The target is a bacterial SnoaL-like domain protein: MTERYGNADQLRSIDKIRDDHVMALNSGDADAWVAQFADDGVQMPPNAPENVGKTQIGQWSAGFLSTFKVQFELDVDEVRVIGDWAFERGDYVIGLNPVAGGPSMGERGKYITIYHYGDRNGWRIARDIWNSNNPLSA
The starting binder is a 94-residue minibinder: MKNFSKKRIRIYRLSGKSTEEIIEDLKELYGLVVENASNGRSEEEVKEARKELDKFLSLHKKILKSGDDDEDDLEELDEIYSKLLKFMFGVDYV

The predicted pose of the binder on its target:
Amino acid sequence: MTERYGNADQLRSIDKIRDDHVMALNSGDADAWVAQFADDGVQMPPNAPENVGKTQIGQWSAGFLSTFKVQFELDVDEVRVIGDWAFERGDYVIGLNPVAGGPSMGERGKYITIYHYGDRNGWRIARDIWNSNNPLSA
Amino acid sequence: MKNFSKKRIRIYRLSGKSTEEIIEDLKELYGLVVENASNGRSEEEVKEARKELDKFLSLHKKILKSGDDDEDDLEELDEIYSKLLKFMFGVDYV
């Protein structure tokens, strides 16, 4: 059961950004992925340094989606709007299939997405951090 | 984990692109990611990643120009690729 706190218009806007983000990953569309971030957004992948701003996020995302064909699903647990900010947490399942061949990989994990409302573009992803439920490798 | 580079090389041979085009595509694809990922790493890690990227490009070029699928070269390329994916994306590709 998803916990939702915010007015209906705010929550619908956030749902749209999330849905577009998920669609971008599943279609391999790095430009669409980056478009969901604020200009000063920060993407924090596991086991790698953060990417700050659309230029770095775009380079990372293009490299990642050119390397792996992705199957991606979210299960949202909580969304809470607080003024011009919102946070969301939930679980994800991701499959990674190397484009140039090799074994498929996958994991289940959890995430936090922080959204910010800006004057020009409305709601956008301000921070995106996630990590795997898998134990550390030996 | 075996011979992933062999399949990548065959895809490139069938692509219709020149060796030079393929090397430039790989450099563009991964070069900027390596440099951006350096911002959160030690000087030693960055130096090693740049060295591995140079080897990655050089070995692709060698194999593509020669037309030979030297097994030792392909194995080395698989090892380099695994190290680069881990450095760039945090993926432990085993």

Every structure and every outcome described here is computed; none has been measured in a laboratory. Domains of this family typically fold into a small, cone-shaped mix of helices and sheet.

The target's site has three parts. A helix supplies Q56, Q59, W60, G63, F64, S66 and T67, running into F68. A proline-rich loop, P45 to N51, lies at one end. On the other side are the loop V99 to P103 and the strand residues P98, M105, G106 and E107, with S137 near the chain's end. Much of this surface is greasy or flat, with polar groups scattered through it.

In the starting model, the binder's helix 1 (F4, K7, R8, I11) lies against the target's A100 to G102 loop. Helix 2 (L29 to N36) runs along the target's helix, and the end of helix 4 with the tail after it (M88 to Y93) covers W60, F64, F68 and M105. This is the first template; each mutant is compared with the template of its moment.

The first mutant carries F4V and V94N. F4, in helix 1, packs against the target's G102, while V94, in the C-terminal tail, has no steady contact. The predicted effect is strongly negative, and the model no longer places the binder with confidence. Valine is smaller than phenylalanine and offers less surface to the glycine loop, which may contribute, but the two replacements are not separated.

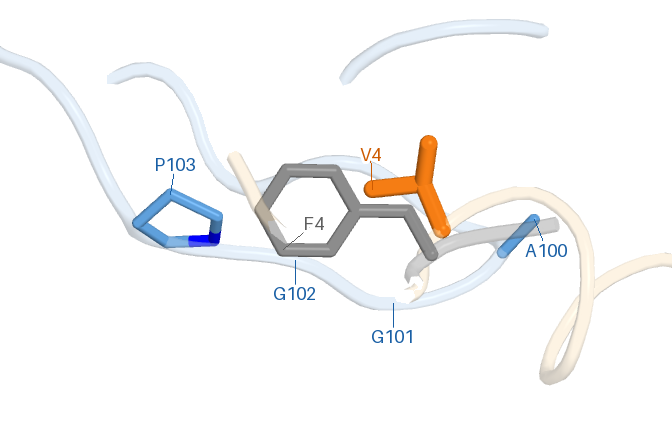
Close-up of F4V near the target's A100, G101, G102 and P103, with the old side chain gray, the new one orange and the target's residues blue. In every panel, a dashed line is a polar contact in that particular model; the description keeps to bonds found in a majority of the models.

Next come N39H and G90E, both in binder loops. N39 lightly touches the target's Q56, and G90 sits lightly against P46, N47 and A48. Computed binding goes down by a large margin, again without a trustworthy placement. Glycine has no side chain, so glutamate adds bulk and charge beside a proline-rich loop; that is a plausible cause, though N39H is changed too.

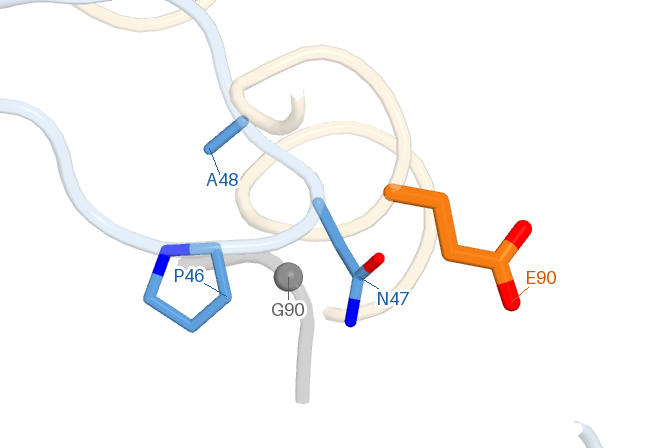
Close-up of G90E near the target's P46, N47 and A48.

The next mutant combines L29A, Y30W and F89N. In helix 2, L29 packs on the target's S66 and Y30 hydrogen-bonds to T67; in helix 4, F89 fills the space around W60, G63 and F64. The modelled interface deteriorates severely, and its geometry becomes unreliable. Swapping a large aromatic for a small polar residue among the target's aromatics probably costs a good deal, but three changes share the result.

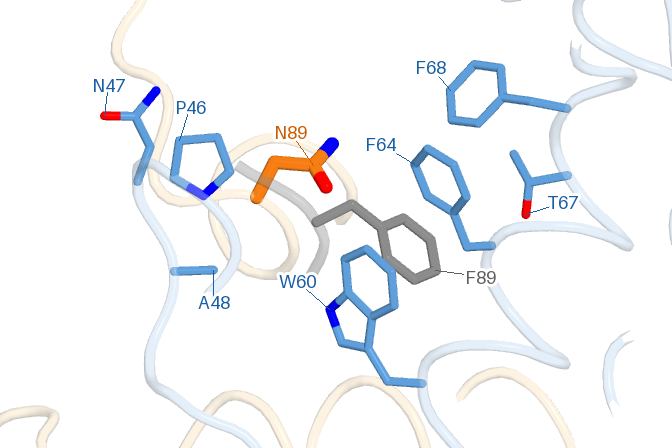
Close-up of F89N near the target's P46, N47, A48, W60, F64, T67 and F68.

L29K, V33I and N36D all fall in helix 2. There, L29 meets the target's S66, V33 meets W60, and N36 packs on Q56 and hydrogen-bonds to Q59. This mutant ranks far lower than the template, with no dependable pose. V33I is a mild change; the two replacements that bring in charge look like the likelier trouble, though nothing here isolates them.

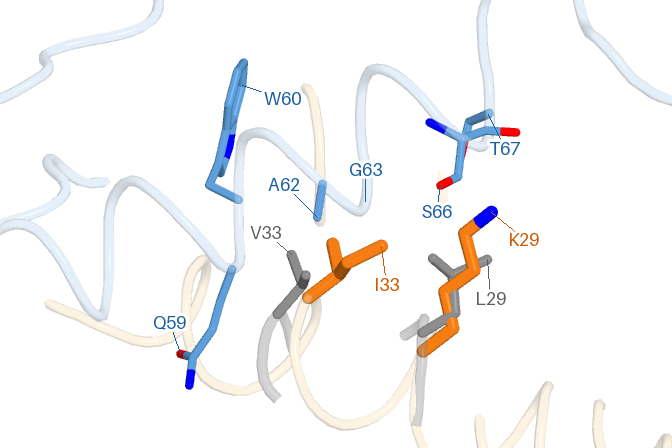
Close-up of L29K and V33I near the target's Q59, W60, A62, G63, S66 and T67.

Y81S, M88V and Y93Q follow. In helix 4, Y81 brushes the target's T67 and M88 makes a backbone hydrogen bond to W60. In the tail, Y93 packs on P98, P103 and M105. Predicted affinity decreases sharply, and the model loses its grip on the binding mode. Two aromatic rings are gone, one of them from a greasy patch, which may explain part of the drop.

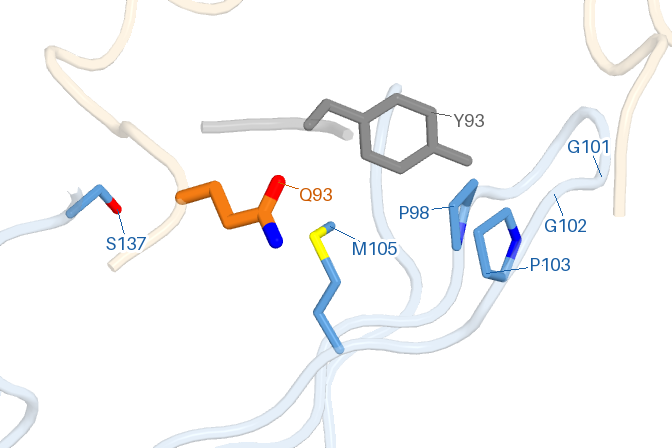
Close-up of Y93Q near the target's P98, G101, G102, P103, M105 and S137.

N39H now returns with V94N. N39 still only grazes the target's Q56, and V94 still lacks a steady partner. The predicted effect is heavily negative, and the complex is not confidently modelled. With such slight contacts in the template, the contacts do not explain the size of the loss.

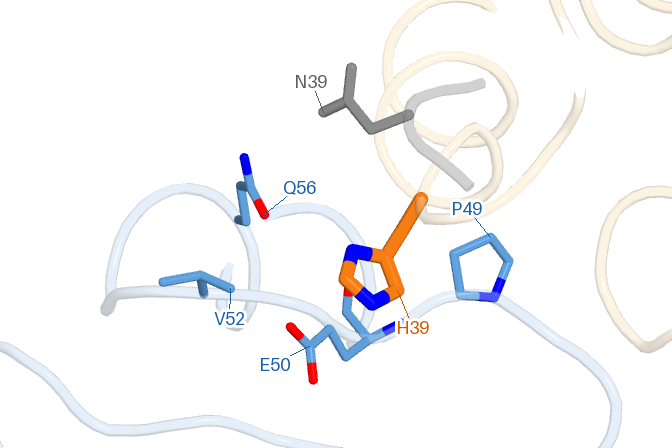
Close-up of N39H near the target's P49, E50, V52 and Q56.

The next pair is R8Y in helix 1 and L29F in helix 2. R8 packs on the target's A100, and L29 on S66. The mutant ranks lower, and the binder settles in a different pose. Y8 now packs on T55, G58 and Q59, with a side-chain hydrogen bond to the backbone of Q59, while F29 lies against N51 and Q56. Two bigger aromatics may simply not fit the original arrangement.

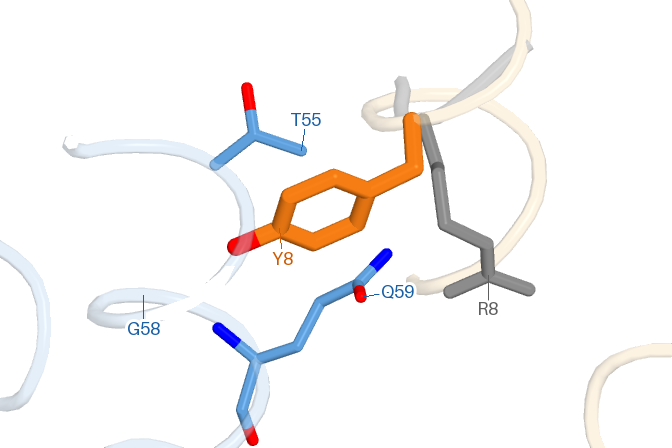
Close-up of R8Y near the target's T55, G58 and Q59, with the old binder laid onto the new pose.

M1S and L29H are next. M1, at the loose N-terminus, has no steady contact, and L29 still packs on the target's S66. Computed binding goes up by a wide margin, so S1 and H29 carry forward into a new template. H29 packs on S66 and T67 and hydrogen-bonds to T67, replacing the bond Y30 had made there. The pose shifts, with F4 now reaching M105, K7 reaching P103 and I11 reaching G101. A polar ring probably suits this hydroxyl-bearing stretch better than leucine does; S1 touches nothing steadily.

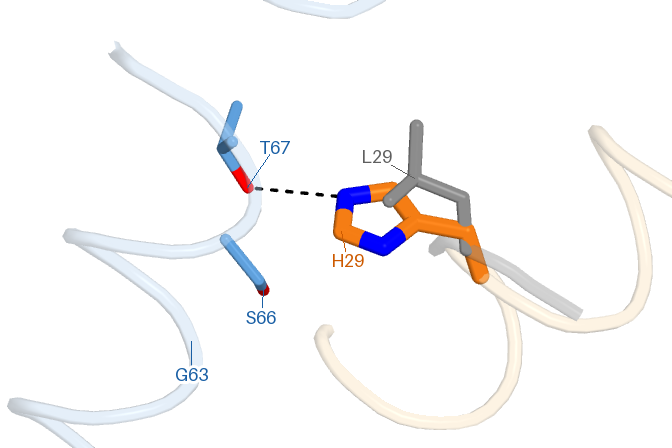
Close-up of L29H near the target's G63, S66 and T67, with the old binder laid onto the new pose.

On this template, K7A, I11R and V94N are introduced together. K7 packs on the target's P103, I11 on G101, and V94 grazes S137. Predicted affinity decreases greatly, and the binder moves elsewhere. R11 forms a salt bridge with E73 and packs on D19 and V22, while A7 only skims L74. Opposite charges attract, so the arginine may help favor this other site, but the trio cannot be untangled.

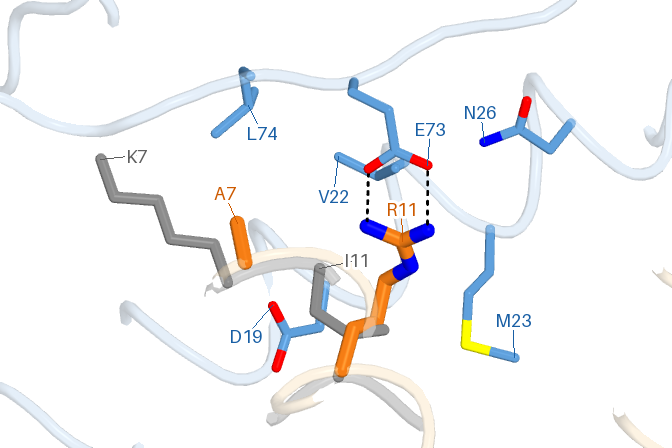
Close-up of I11R and K7A near the target's D19, V22, M23, N26, E73 and L74, with the old binder laid onto the new pose.

N39H is paired this time with V91I in the tail. N39 now packs on and hydrogen-bonds to the target's Q56, and V91 has no steady contact. The modelled interface improves, and both H39 and I91 are kept in the template. H39 holds on to Q56 and adds a hydrogen bond to N51, while I91 packs on F68. A larger greasy side chain beside a phenylalanine is a sensible match, though the gain belongs to the pair. N39H sat in two failing mutants before L29H was in place, so its effect may depend on its surroundings.

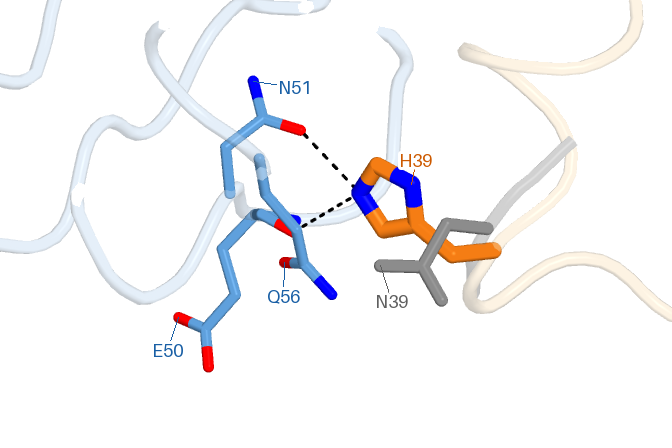
Close-up of N39H near the target's E50, N51 and Q56.

F4V comes back, now with M88N. F4 packs on the target's G102, P103 and M105, and M88 lightly touches W60. The mutant ranks far lower, with no confident placement. Both replacements trim greasy surface from the binder, which fits a loss at a greasy site, but neither is tested alone.

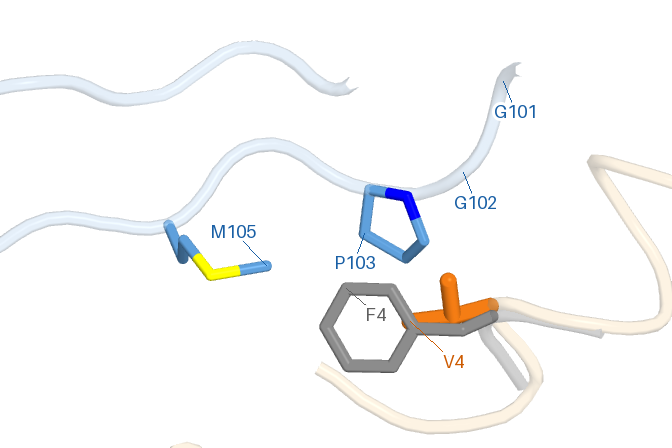
Close-up of F4V near the target's G101, G102, P103 and M105.

D25E and Y81W are gentler in character. D25, in helix 2, has no steady contact; Y81 brushes the target's F68, P98 and M105. Computed binding stays about level, and the template is unchanged. W81 now only skims T67, and R8 loses its packing on A100. One acid replaces another and one aromatic another, so a small effect is unsurprising.

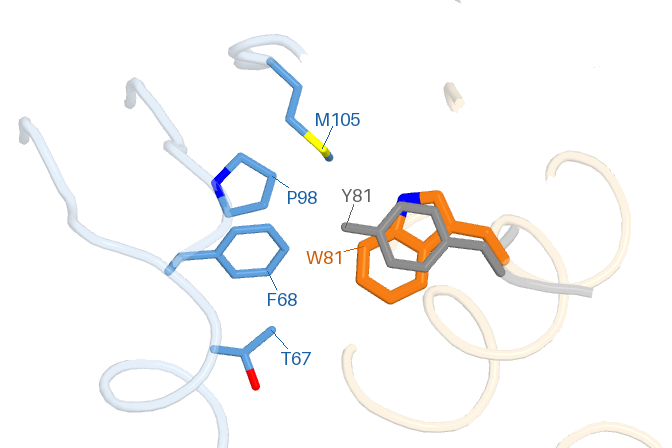
Close-up of Y81W near the target's T67, F68, P98 and M105.

Y30F and R41E are tried next. Y30 lightly touches the target's T67, and R41, in the loop after helix 2, packs on P49. The predicted effect is strongly negative. E41 still packs on P49, but F30 has no steady contact and R8 again slips off A100. These modest changes do not account for so large a drop.

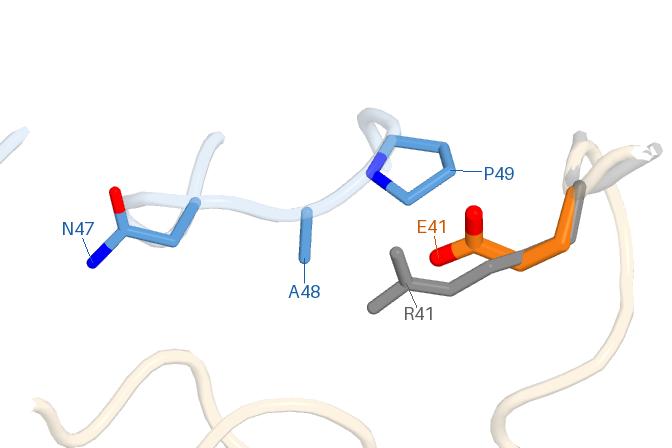
Close-up of R41E near the target's N47, A48 and P49.

The next mutant holds F4V, R41F and V94Y. F4 packs on the target's G102, P103 and M105, R41 on P49, and V94 skims S137. Predicted affinity decreases, though the binder stays in place. F41 gains A48, and Y94 makes a backbone hydrogen bond to S137, as M88 does to W60. V4, however, keeps only P103. The smaller side chain's lost packing may outweigh those gains.

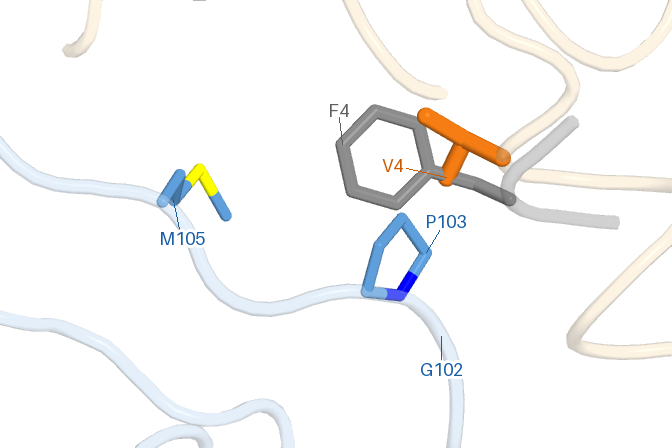
Close-up of F4V near the target's G102, P103 and M105.

N3G, V33I and V94N come together. N3, near the N-terminus, grazes the target's P103; V33 packs on G63; V94 skims S137. The mutant ranks about level with the template, which stays as it is. I33 keeps G63, G3 still grazes P103, and N94 both packs on and hydrogen-bonds to S137. Asparagine can satisfy a serine, yet the extra bond brings no predicted benefit.

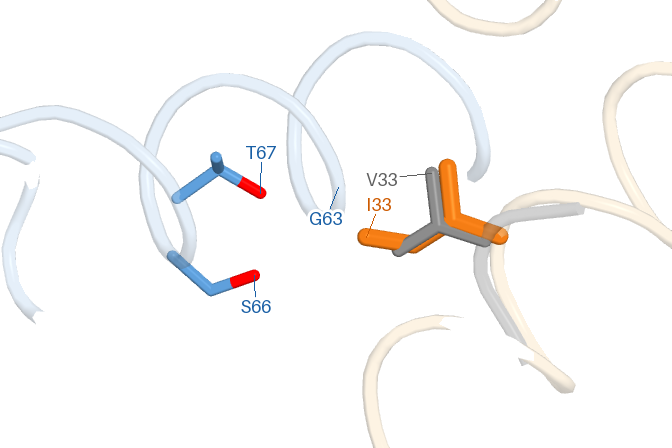
Close-up of V33I near the target's G63, S66 and T67.

R10K, M88N and V94N make up the next mutant. R10, in helix 1, has no steady contact; M88 and V94 lightly touch the target's W60 and S137. The modelled interface deteriorates badly, and no reliable pose emerges. V94N was tolerated a moment ago and R10K keeps its charge, so M88N is the natural suspect: it puts a polar group where a greasy one had been.

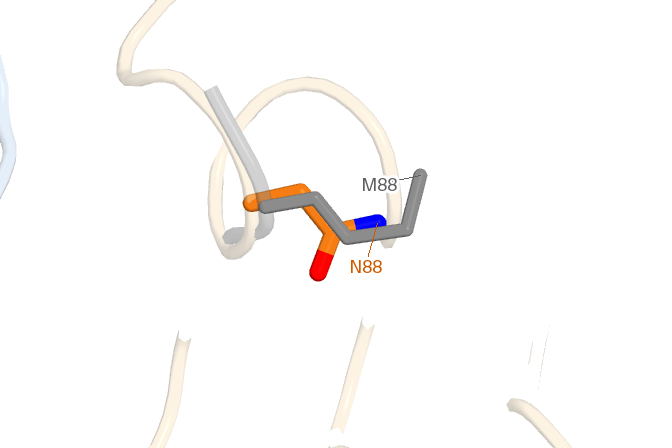
Close-up of M88N, where no target residue is close enough to be drawn.

K7A and I11R reappear, now with N3G. K7 packs on the target's P103, I11 on G101, and N3 grazes P103. Predicted affinity increases, and G3, A7 and R11 join the template. This time R11 stays at the site, packing on A100 and using its side chain to hydrogen-bond to the backbone of V99. A7 only brushes G101 and G102, and V94 gains M105. Arginine's reach and polarity plausibly suit a loop with exposed backbone, and the short alanine may leave it room.

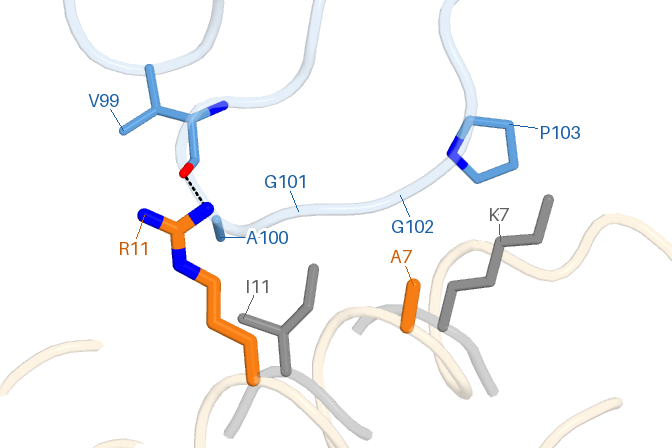
Close-up of I11R and K7A near the target's V99, A100, G101, G102 and P103.

G40Q and R41L change neighboring loop residues. G40 lightly touches the target's P49, and R41 packs on A48 and P49. Computed binding goes down steeply, and the pose is no longer dependable. Glutamine adds bulk where glycine had none, and leucine gives up arginine's charge; either could matter.

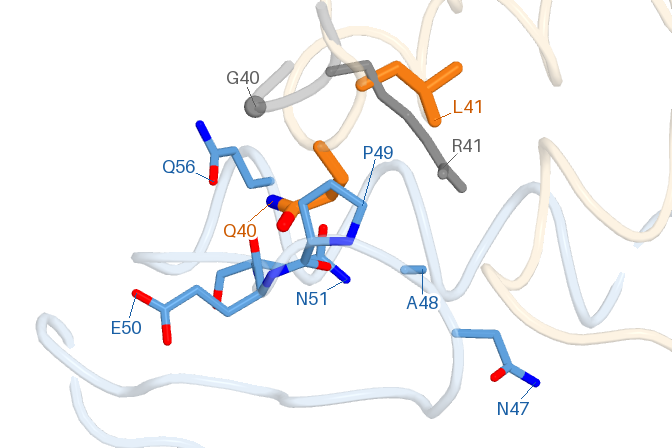
Close-up of R41L and G40Q near the target's N47, A48, P49, E50, N51 and Q56.

The overall best is therefore the template with S1, G3, A7, R11, H29, H39 and I91, which ranks far higher than the starting design: SKGFSKARIRRYRLSGKSTEEIIEDLKEHYGLVVENASHGRSEEEVKEARKELDKFLSLHKKILKSGDDDEDDLEELDEIYSKLLKFMFGIDYV

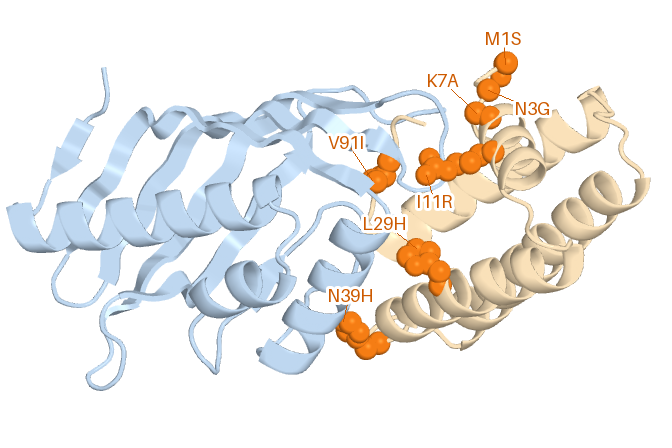
The whole final complex, with the target pale blue, the binder pale orange and the side chains that differ from the start shown as orange spheres.

What does this target want from a binder? The predictions favor a large aromatic at position 4, where F4 packs on the target's P98, G102, P103 and M105; every mutant with valine there ranks lower, always in company with other changes. Position 11 suits a long, polar arginine that can reach the backbone of V99, although the same replacement went with a misplaced binder in an earlier combination.

Along the target's helix, position 29 favors histidine, which can both pack and hydrogen-bond at T67. Alanine, lysine and phenylalanine all appear in lower-ranking mutants. Position 39 also favors histidine, near E50, N51 and Q56, but only once H29 is present. At position 41, arginine is the safer choice: mutants with glutamate, phenylalanine or leucine all fall, none of them tested alone.

The end of helix 4 and the tail form the greasy heart of the interface. F89 against W60, G63, F64, T67 and F68, I91 against F68, and Y93 against M105, G106 and E107 call for bulky, mostly aromatic side chains. M88 is best left greasy and unbranched, since both valine and asparagine there accompany large predicted losses. D92 hydrogen-bonds to S137 and was never varied. Position 94 is more forgiving.

What the predictions advise against is trimming the aromatics, placing polar groups where greasy ones pack, and adding bulk at the glycines facing the proline-rich loop, G40 and G90. Most of these lessons come from combined changes, so each is a good first guess to test singly.